A tryptophan on a helix near the N terminus marks one end of the binding site on the target, an Imm33 domain-containing immunity protein from Pseudomonadota. From there the site spreads across strands and loops. The binder is a 75-residue miniprotein with two short strands and two helices. All structures here are computed, and every effect on binding is a prediction drawn from them rather than a measurement.

Target sequence: MWPFKKKKEPWEEKFAALGPMVLASDQVMGPNRLPVGFAYRVKPNNPYDTGWIFQSGKESQSVLDDNPPKICPLNSFLKMDPTLSEITDKPVGSAWERDSGDAPWKEVFGFKQRR

Starting binder: NRVNIGGYVIKKDKLIKSLEKQKEEVVSDIVDFAIEVAKSLSGDEIVKLIEETQKALKRQIKFFDSLIEEVKNDN

Folding the sequences together gives this model.
Amino acid sequence: MWPFKKKKEPWEEKFAALGPMVLASDQVMGPNRLPVGFAYRVKPNNPYDTGWIFQSGKESQSVLDDNPPKICPLNSFLKMDPTLSEITDKPVGSAWERDSGDAPWKEVFGFKQRR
Amino acid sequence: NRVNIGGYVIKKDKLIKSLEKQKEEVVSDIVDFAIEVAKSLSGDEIVKLIEETQKALKRQIKFFDSLIEEVKNDN
């Protein structure tokens, strides 16, 4: 027997979806978005920061440097791509890649964040 | 001056300006959403909406302000 789920008002669910935040590259946002193909988790600065950094995995460093990251709710990303839930509870310091939006996630070892 | 945030190596002033703009947009979006919801609620439910809107605004503002401050203090 599954437990009874609490019912929320529709607008309360919208506010709950704002939840904690990720930093996302331009390539995984906007009109020509690519799937998230590289993701890593840094130490959160506050309770509202997940520490997640989401990228296509195809960005050059110059593209990253020229385009400030976008702040986006993690839950908005999960709504658009539920496969991200496979990695979102992974620990700070881990890094993950996949070849496409349909490919399985693989852990990347030895990834060193700049600074 | 450049800063590193999550592997992005960006001019400090450009990043701060982007974060301030994004903060303004998120605040506006939350307020606009709350106004739209309020049109279909009763007085009792409007008080609850205002409380949740305030919590949501505080959360978002704190996130952006913390990140902007970190960027400003990065040497």

The binder's helices lie against target Trp11, Phe15, Tyr48 and Ile71, while its strands meet the region around target Asp65. Each variant mutates the best design so far, initially the starting binder.

Problem: Binder Ile10, on the second strand, rests against target Asp65 and Pro68. Binder Glu45, on the second helix, sits near the like charge of target Glu9. What follows from mutating isoleucine 10 to arginine and glutamate 45 to valine?

Solution: Predicted affinity falls sharply, and neither mutation is kept. The variant has no reliable modeled placement on the target. A long, charged arginine may suit the proline surface poorly, or valine may destabilize the helix, but the effects cannot be separated.

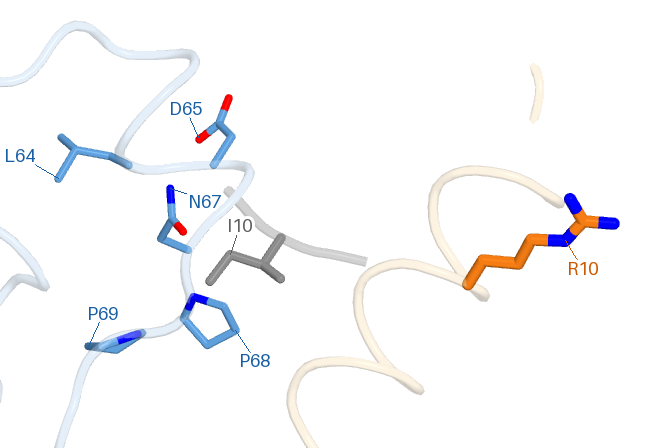
Isoleucine 10 to arginine, overlaid on the earlier pose near target Asp65 and Pro68, with the old side chain gray, the new one orange and target residues blue. In every panel, a dashed line is a polar contact in that particular model; the text counts only contacts that most of the models share.

Problem: On the binder's first helix, Gln22 hydrogen-bonds to the backbone of target Pro69 and Ile71 and leans on target Lys70. How does glutamine 22 to histidine fare?

Solution: The predicted effect is strongly negative, so glutamine stays. No dependable arrangement of the complex emerges. Glutamine's flexible amide can donate and accept hydrogen bonds at once, in a geometry that a histidine ring probably cannot reproduce.

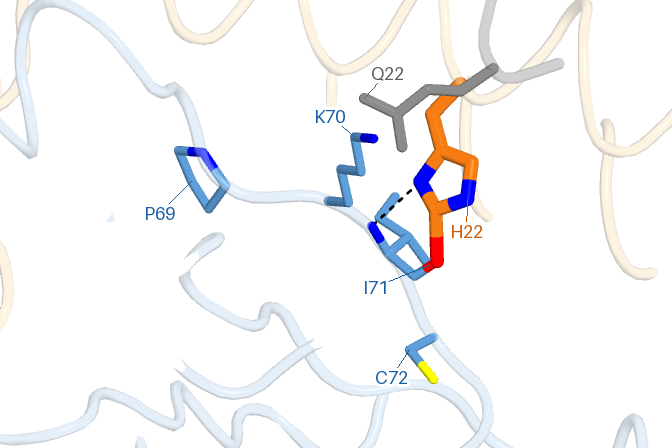
Glutamine 22 to histidine, beside target Pro69, Lys70 and Ile71.

Problem: Binder Arg59, on the second helix, lies against target Tyr48, while Asp74 in the binder's tail grazes target Arg115. What do arginine 59 to glutamate and aspartate 74 to serine do together?

Solution: Predicted affinity is about the same, and the pair is set aside. Neither new residue holds a steady contact with the target. The original contacts may be dispensable, or changes elsewhere, including a new salt bridge from binder Asp29 to target Lys14, may compensate.

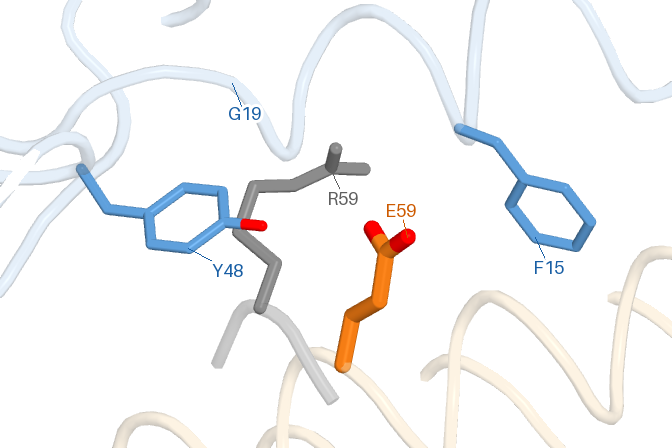
Arginine 59 to glutamate, with target Phe15 and Tyr48.

Problem: Binder Phe63, on the second helix, nestles among target Met21, Asn46, Tyr48, Asp49 and Ile71. What is the effect of phenylalanine 63 to arginine?

Solution: The mutation is predicted to weaken binding and is dropped. Arginine keeps target Met21 and Tyr48 and hydrogen-bonds to the backbone of target Leu18 and Gly19, but gives up the ring's other contacts. The new polar bonds apparently do not repay the loss of an aromatic ring in this partly hydrophobic patch.

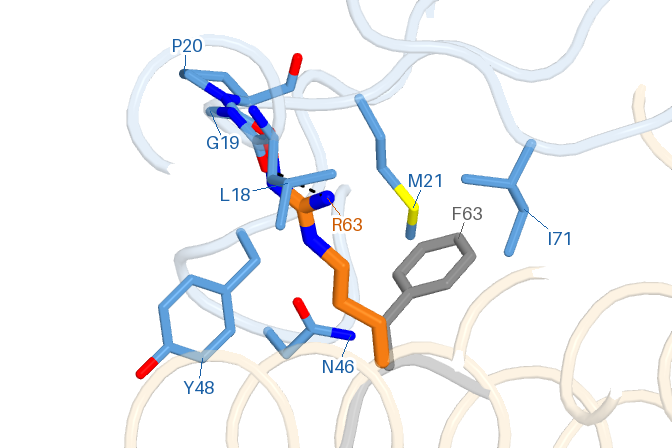
Phenylalanine 63 to arginine, among target Leu18, Gly19, Met21, Tyr48 and Ile71.

Problem: Binder Tyr8, on the second strand, touches target Ser25, Leu64 and Pro69 and hydrogen-bonds to that serine's backbone. What happens with tyrosine 8 to phenylalanine?

Solution: The predicted effect is neutral, and tyrosine remains. Phenylalanine loses the hydrogen bond but preserves the packing and adds target Ile53, suggesting that the hydroxyl contributes little overall.

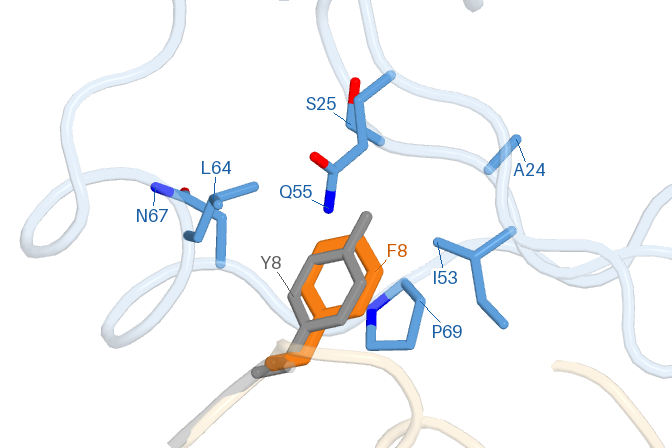
Tyrosine 8 to phenylalanine, with target Ser25, Ile53, Leu64 and Pro69.

Problem: Binder Ile10 contacts target Asp65 and Pro68, and binder Ile30, on the first helix, meets target Phe15 and Leu18. How do isoleucine 10 to valine and isoleucine 30 to leucine affect binding?

Solution: Predicted affinity hardly moves, so both isoleucines stay. The shorter valine retains target Asp65 but loses Pro68, while leucine keeps the same partners as before. Both mutations preserve hydrophobic character, which may explain the tolerance.

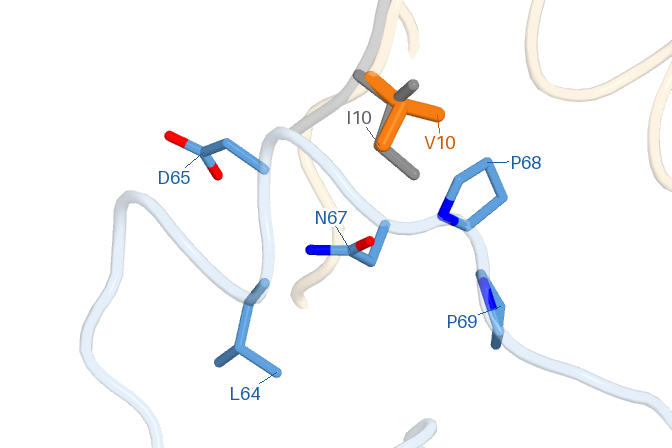
Isoleucine 10 to valine, near target Asp65 and Pro68.

Problem: Binder Phe64, on the second helix, presses on target Ile71. What comes of phenylalanine 64 to leucine?

Solution: Computed binding is essentially unchanged, and the mutation is not adopted. Leucine still reaches target Ile71, so a smaller hydrophobic side chain seems sufficient for this contact.

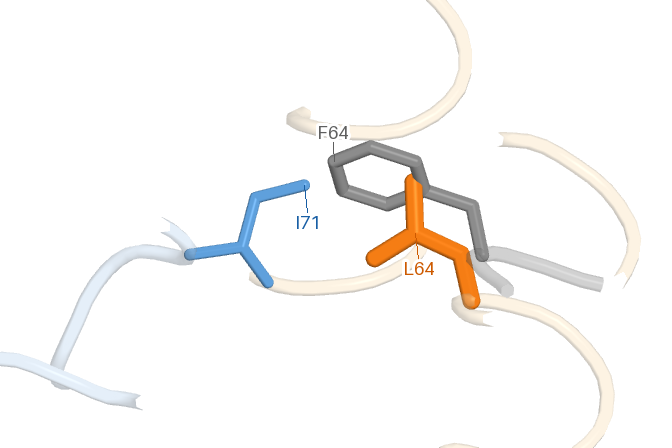
Phenylalanine 64 to leucine, next to target Ile71.

Problem: Binder Gln22 offers its amide to the backbone of target Pro69 and Ile71. What does glutamine 22 to isoleucine do?

Solution: It is computed to be highly unfavorable and is discarded. The binder can no longer be placed with confidence. Isoleucine's side chain cannot form hydrogen bonds, and together with the histidine variant this suggests a specific need for glutamine's reach and polar tip.

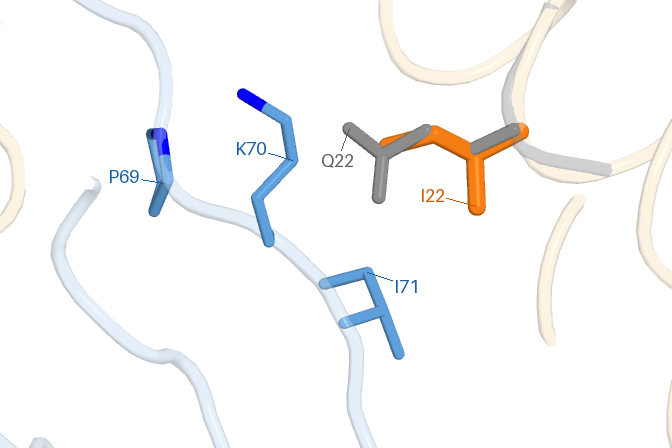
Glutamine 22 to isoleucine, overlaid on the earlier pose beside target Pro69, Lys70 and Ile71.

Problem: Binder Gln60, on the second helix, only brushes target Leu18 and Met21. How does glutamine 60 to lysine compare?

Solution: Predicted affinity rises, and this variant becomes the best design so far. Lysine settles against target Leu18 and Met21. No salt bridge appears, so the likely benefit is its long hydrocarbon stem covering these hydrophobic residues.

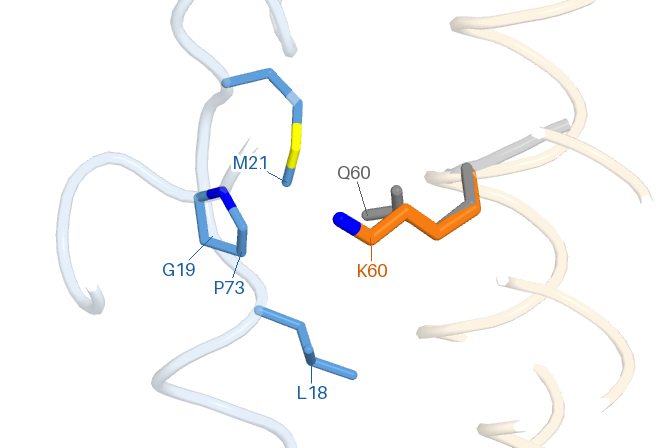
Glutamine 60 to lysine, with target Leu18 and Met21.

Problem: Binder Lys48, on the second helix, lies on target Trp11 and forms a salt bridge with target Glu12. What results from lysine 48 to tyrosine?

Solution: Predicted affinity holds level, and lysine is retained. Tyrosine contacts both target residues and hydrogen-bonds to the glutamate, plausibly an even trade for the salt bridge.

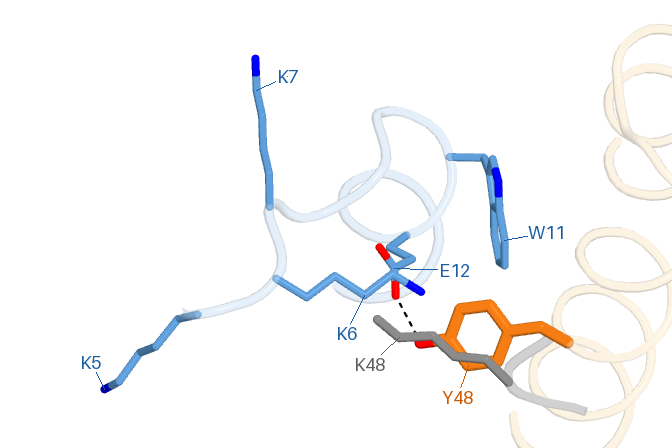
Lysine 48 to tyrosine, beside target Trp11 and Glu12.

Problem: Gly6, in the loop between the binder's strands, makes a backbone hydrogen bond to target Tyr40. What is the effect of glycine 6 to arginine?

Solution: The mutation is predicted to strengthen binding greatly and is carried forward with Lys60. Arginine keeps the backbone bond, lies along target Val42 and Ile53, and forms a salt bridge with target Asp49. Binder Ser66 also gains contacts with target Asn45 and Asn46. Arginine appears well matched to a hydrophobic surface with an acidic residue beside it.

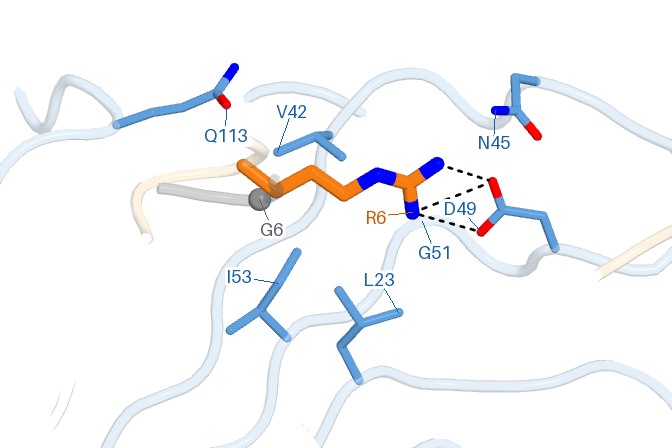
Glycine 6 to arginine, among target Val42, Asp49 and Ile53.

Problem: In the same binder loop, Gly7 makes a backbone hydrogen bond to target Gln61. How does glycine 7 to aspartate fare?

Solution: Predicted affinity falls steeply, so glycine stays. The binder shifts, aspartate merely skims target Gln61 and Leu64, and binder Arg6 loses its hold on target Tyr40, Val42 and Asp49. The turn may need a backbone shape that glycine adopts more easily.

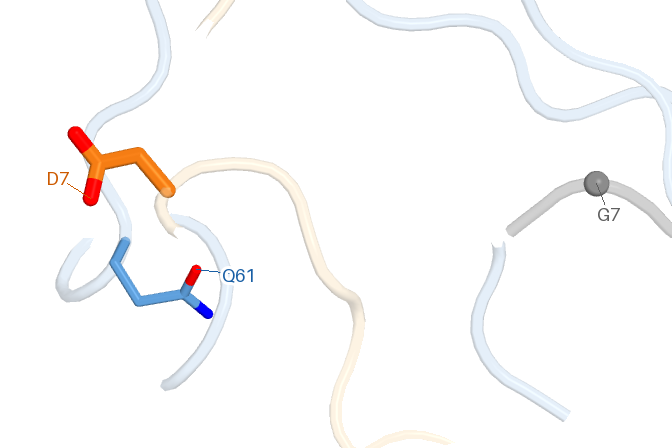
Glycine 7 to aspartate near target Gln61, with the earlier binder overlaid on the new pose.

Problem: Binder Ile10 sits against target Asp65 and Pro68, and binder Lys62, on the second helix, against target Tyr48. What follows from isoleucine 10 to methionine with lysine 62 to valine?

Solution: The predicted effect is positive, and both mutations enter the best design so far. Methionine keeps the same partners, while valine touches target Asn46 as well as Tyr48. A more adaptable side chain at position 10 or closer packing at position 62 could be responsible, but neither is tested alone.

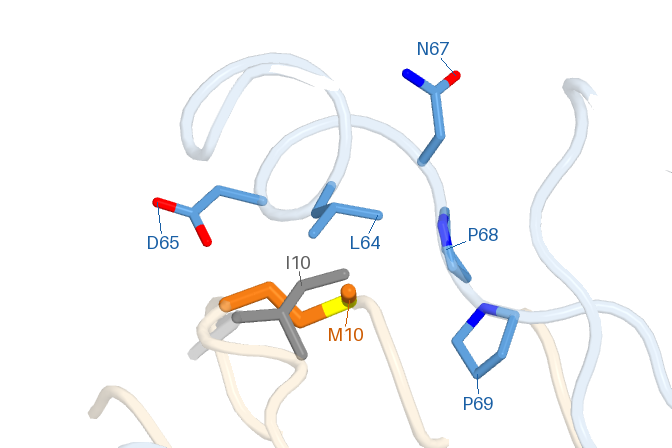
Isoleucine 10 to methionine, with target Asp65 and Pro68.

Problem: Binder Arg6 now touches target Leu23, Val42 and Ile53, bonds through its backbone to target Tyr40, and pairs with target Asp49. What does arginine 6 to glycine do in this setting?

Solution: The reversal is computed to be very unfavorable, and arginine is kept. Glycine makes no lasting target contact, and binder Asn4 and Val62 also lose contacts. This supports the idea that the arginine side chain anchors this part of the interface.

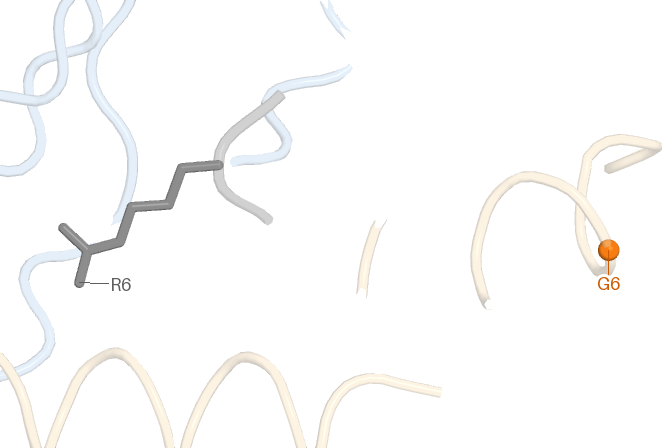
Arginine 6 to glycine, with the earlier binder overlaid on the new pose and no target residues drawn.

Problem: Binder Phe33, on the first helix, meets target Trp11, Lys14 and Phe15. Binder Ser66, on the second, touches target Asn46 and makes a backbone hydrogen bond to target Asn45. What happens with phenylalanine 33 to tryptophan and serine 66 to alanine?

Solution: There is no appreciable change in predicted affinity, and neither mutation is taken up. Both positions keep their contacts. The larger ring finds no new partner, and a backbone bond presumably has little need of serine's hydroxyl.

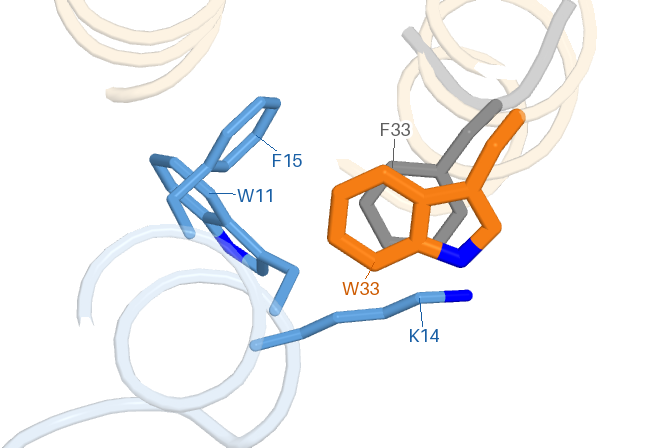
Phenylalanine 33 to tryptophan, against target Trp11, Lys14 and Phe15.

Problem: Binder Phe33 rests on target Trp11, Lys14 and Phe15, while binder Lys48 touches target Trp11 and pairs with target Glu12. How do phenylalanine 33 to tyrosine and lysine 48 to glutamate affect binding?

Solution: The pair is computed to be roughly neutral and is left out. Tyrosine preserves the ring's contacts. Glutamate still touches target Trp11, but replaces the salt bridge with a like charge near target Glu12. That bridge probably matters little, although tyrosine could be masking a cost.

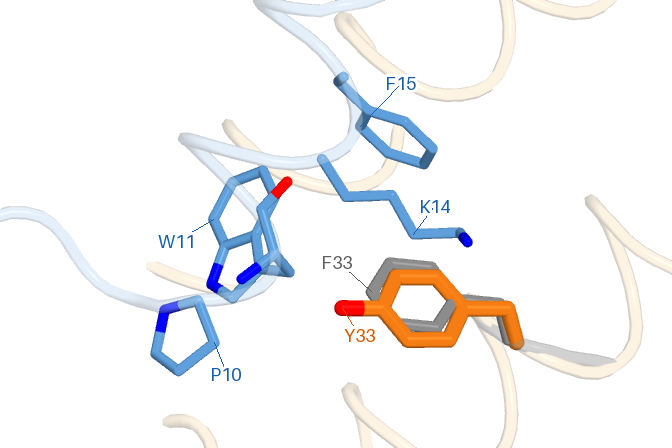
Phenylalanine 33 to tyrosine, with target Pro10, Trp11, Lys14 and Phe15.

The best design overall combines glycine 6 to arginine, isoleucine 10 to methionine, glutamine 60 to lysine and lysine 62 to valine. Its predicted affinity is far above that of the starting binder, and its interface is modeled with confidence.

Final binder: NRVNIRGYVMKKDKLIKSLEKQKEEVVSDIVDFAIEVAKSLSGDEIVKLIEETQKALKRKIVFFDSLIEEVKNDN

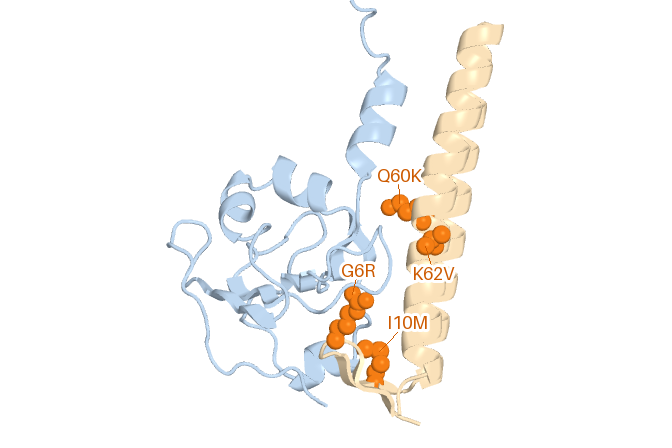
The whole final complex, with the target pale blue, the binder pale orange and side chains that differ from the start as orange spheres.

For this target, the predictions favor arginine at binder position 6, crossing target Val42 and Ile53 to reach Asp49, with glycine beside it at position 7. They also favor glutamine at binder position 22 to bond with the target backbone, phenylalanine at 63 among target Met21, Tyr48 and Ile71, and lysine at 60 against target Met21. Methionine at 10 and valine at 62 are favored as a pair.

Other binder positions appear more forgiving: aromatic alternatives are tolerated at 8 and 33, leucine at 64, and varied chemistry at 48. The predictions argue against removing the side chain at 6, placing aspartate at 7, exchanging the amide at 22 for histidine or isoleucine, putting arginine at 63, or combining arginine at 10 with valine at 45.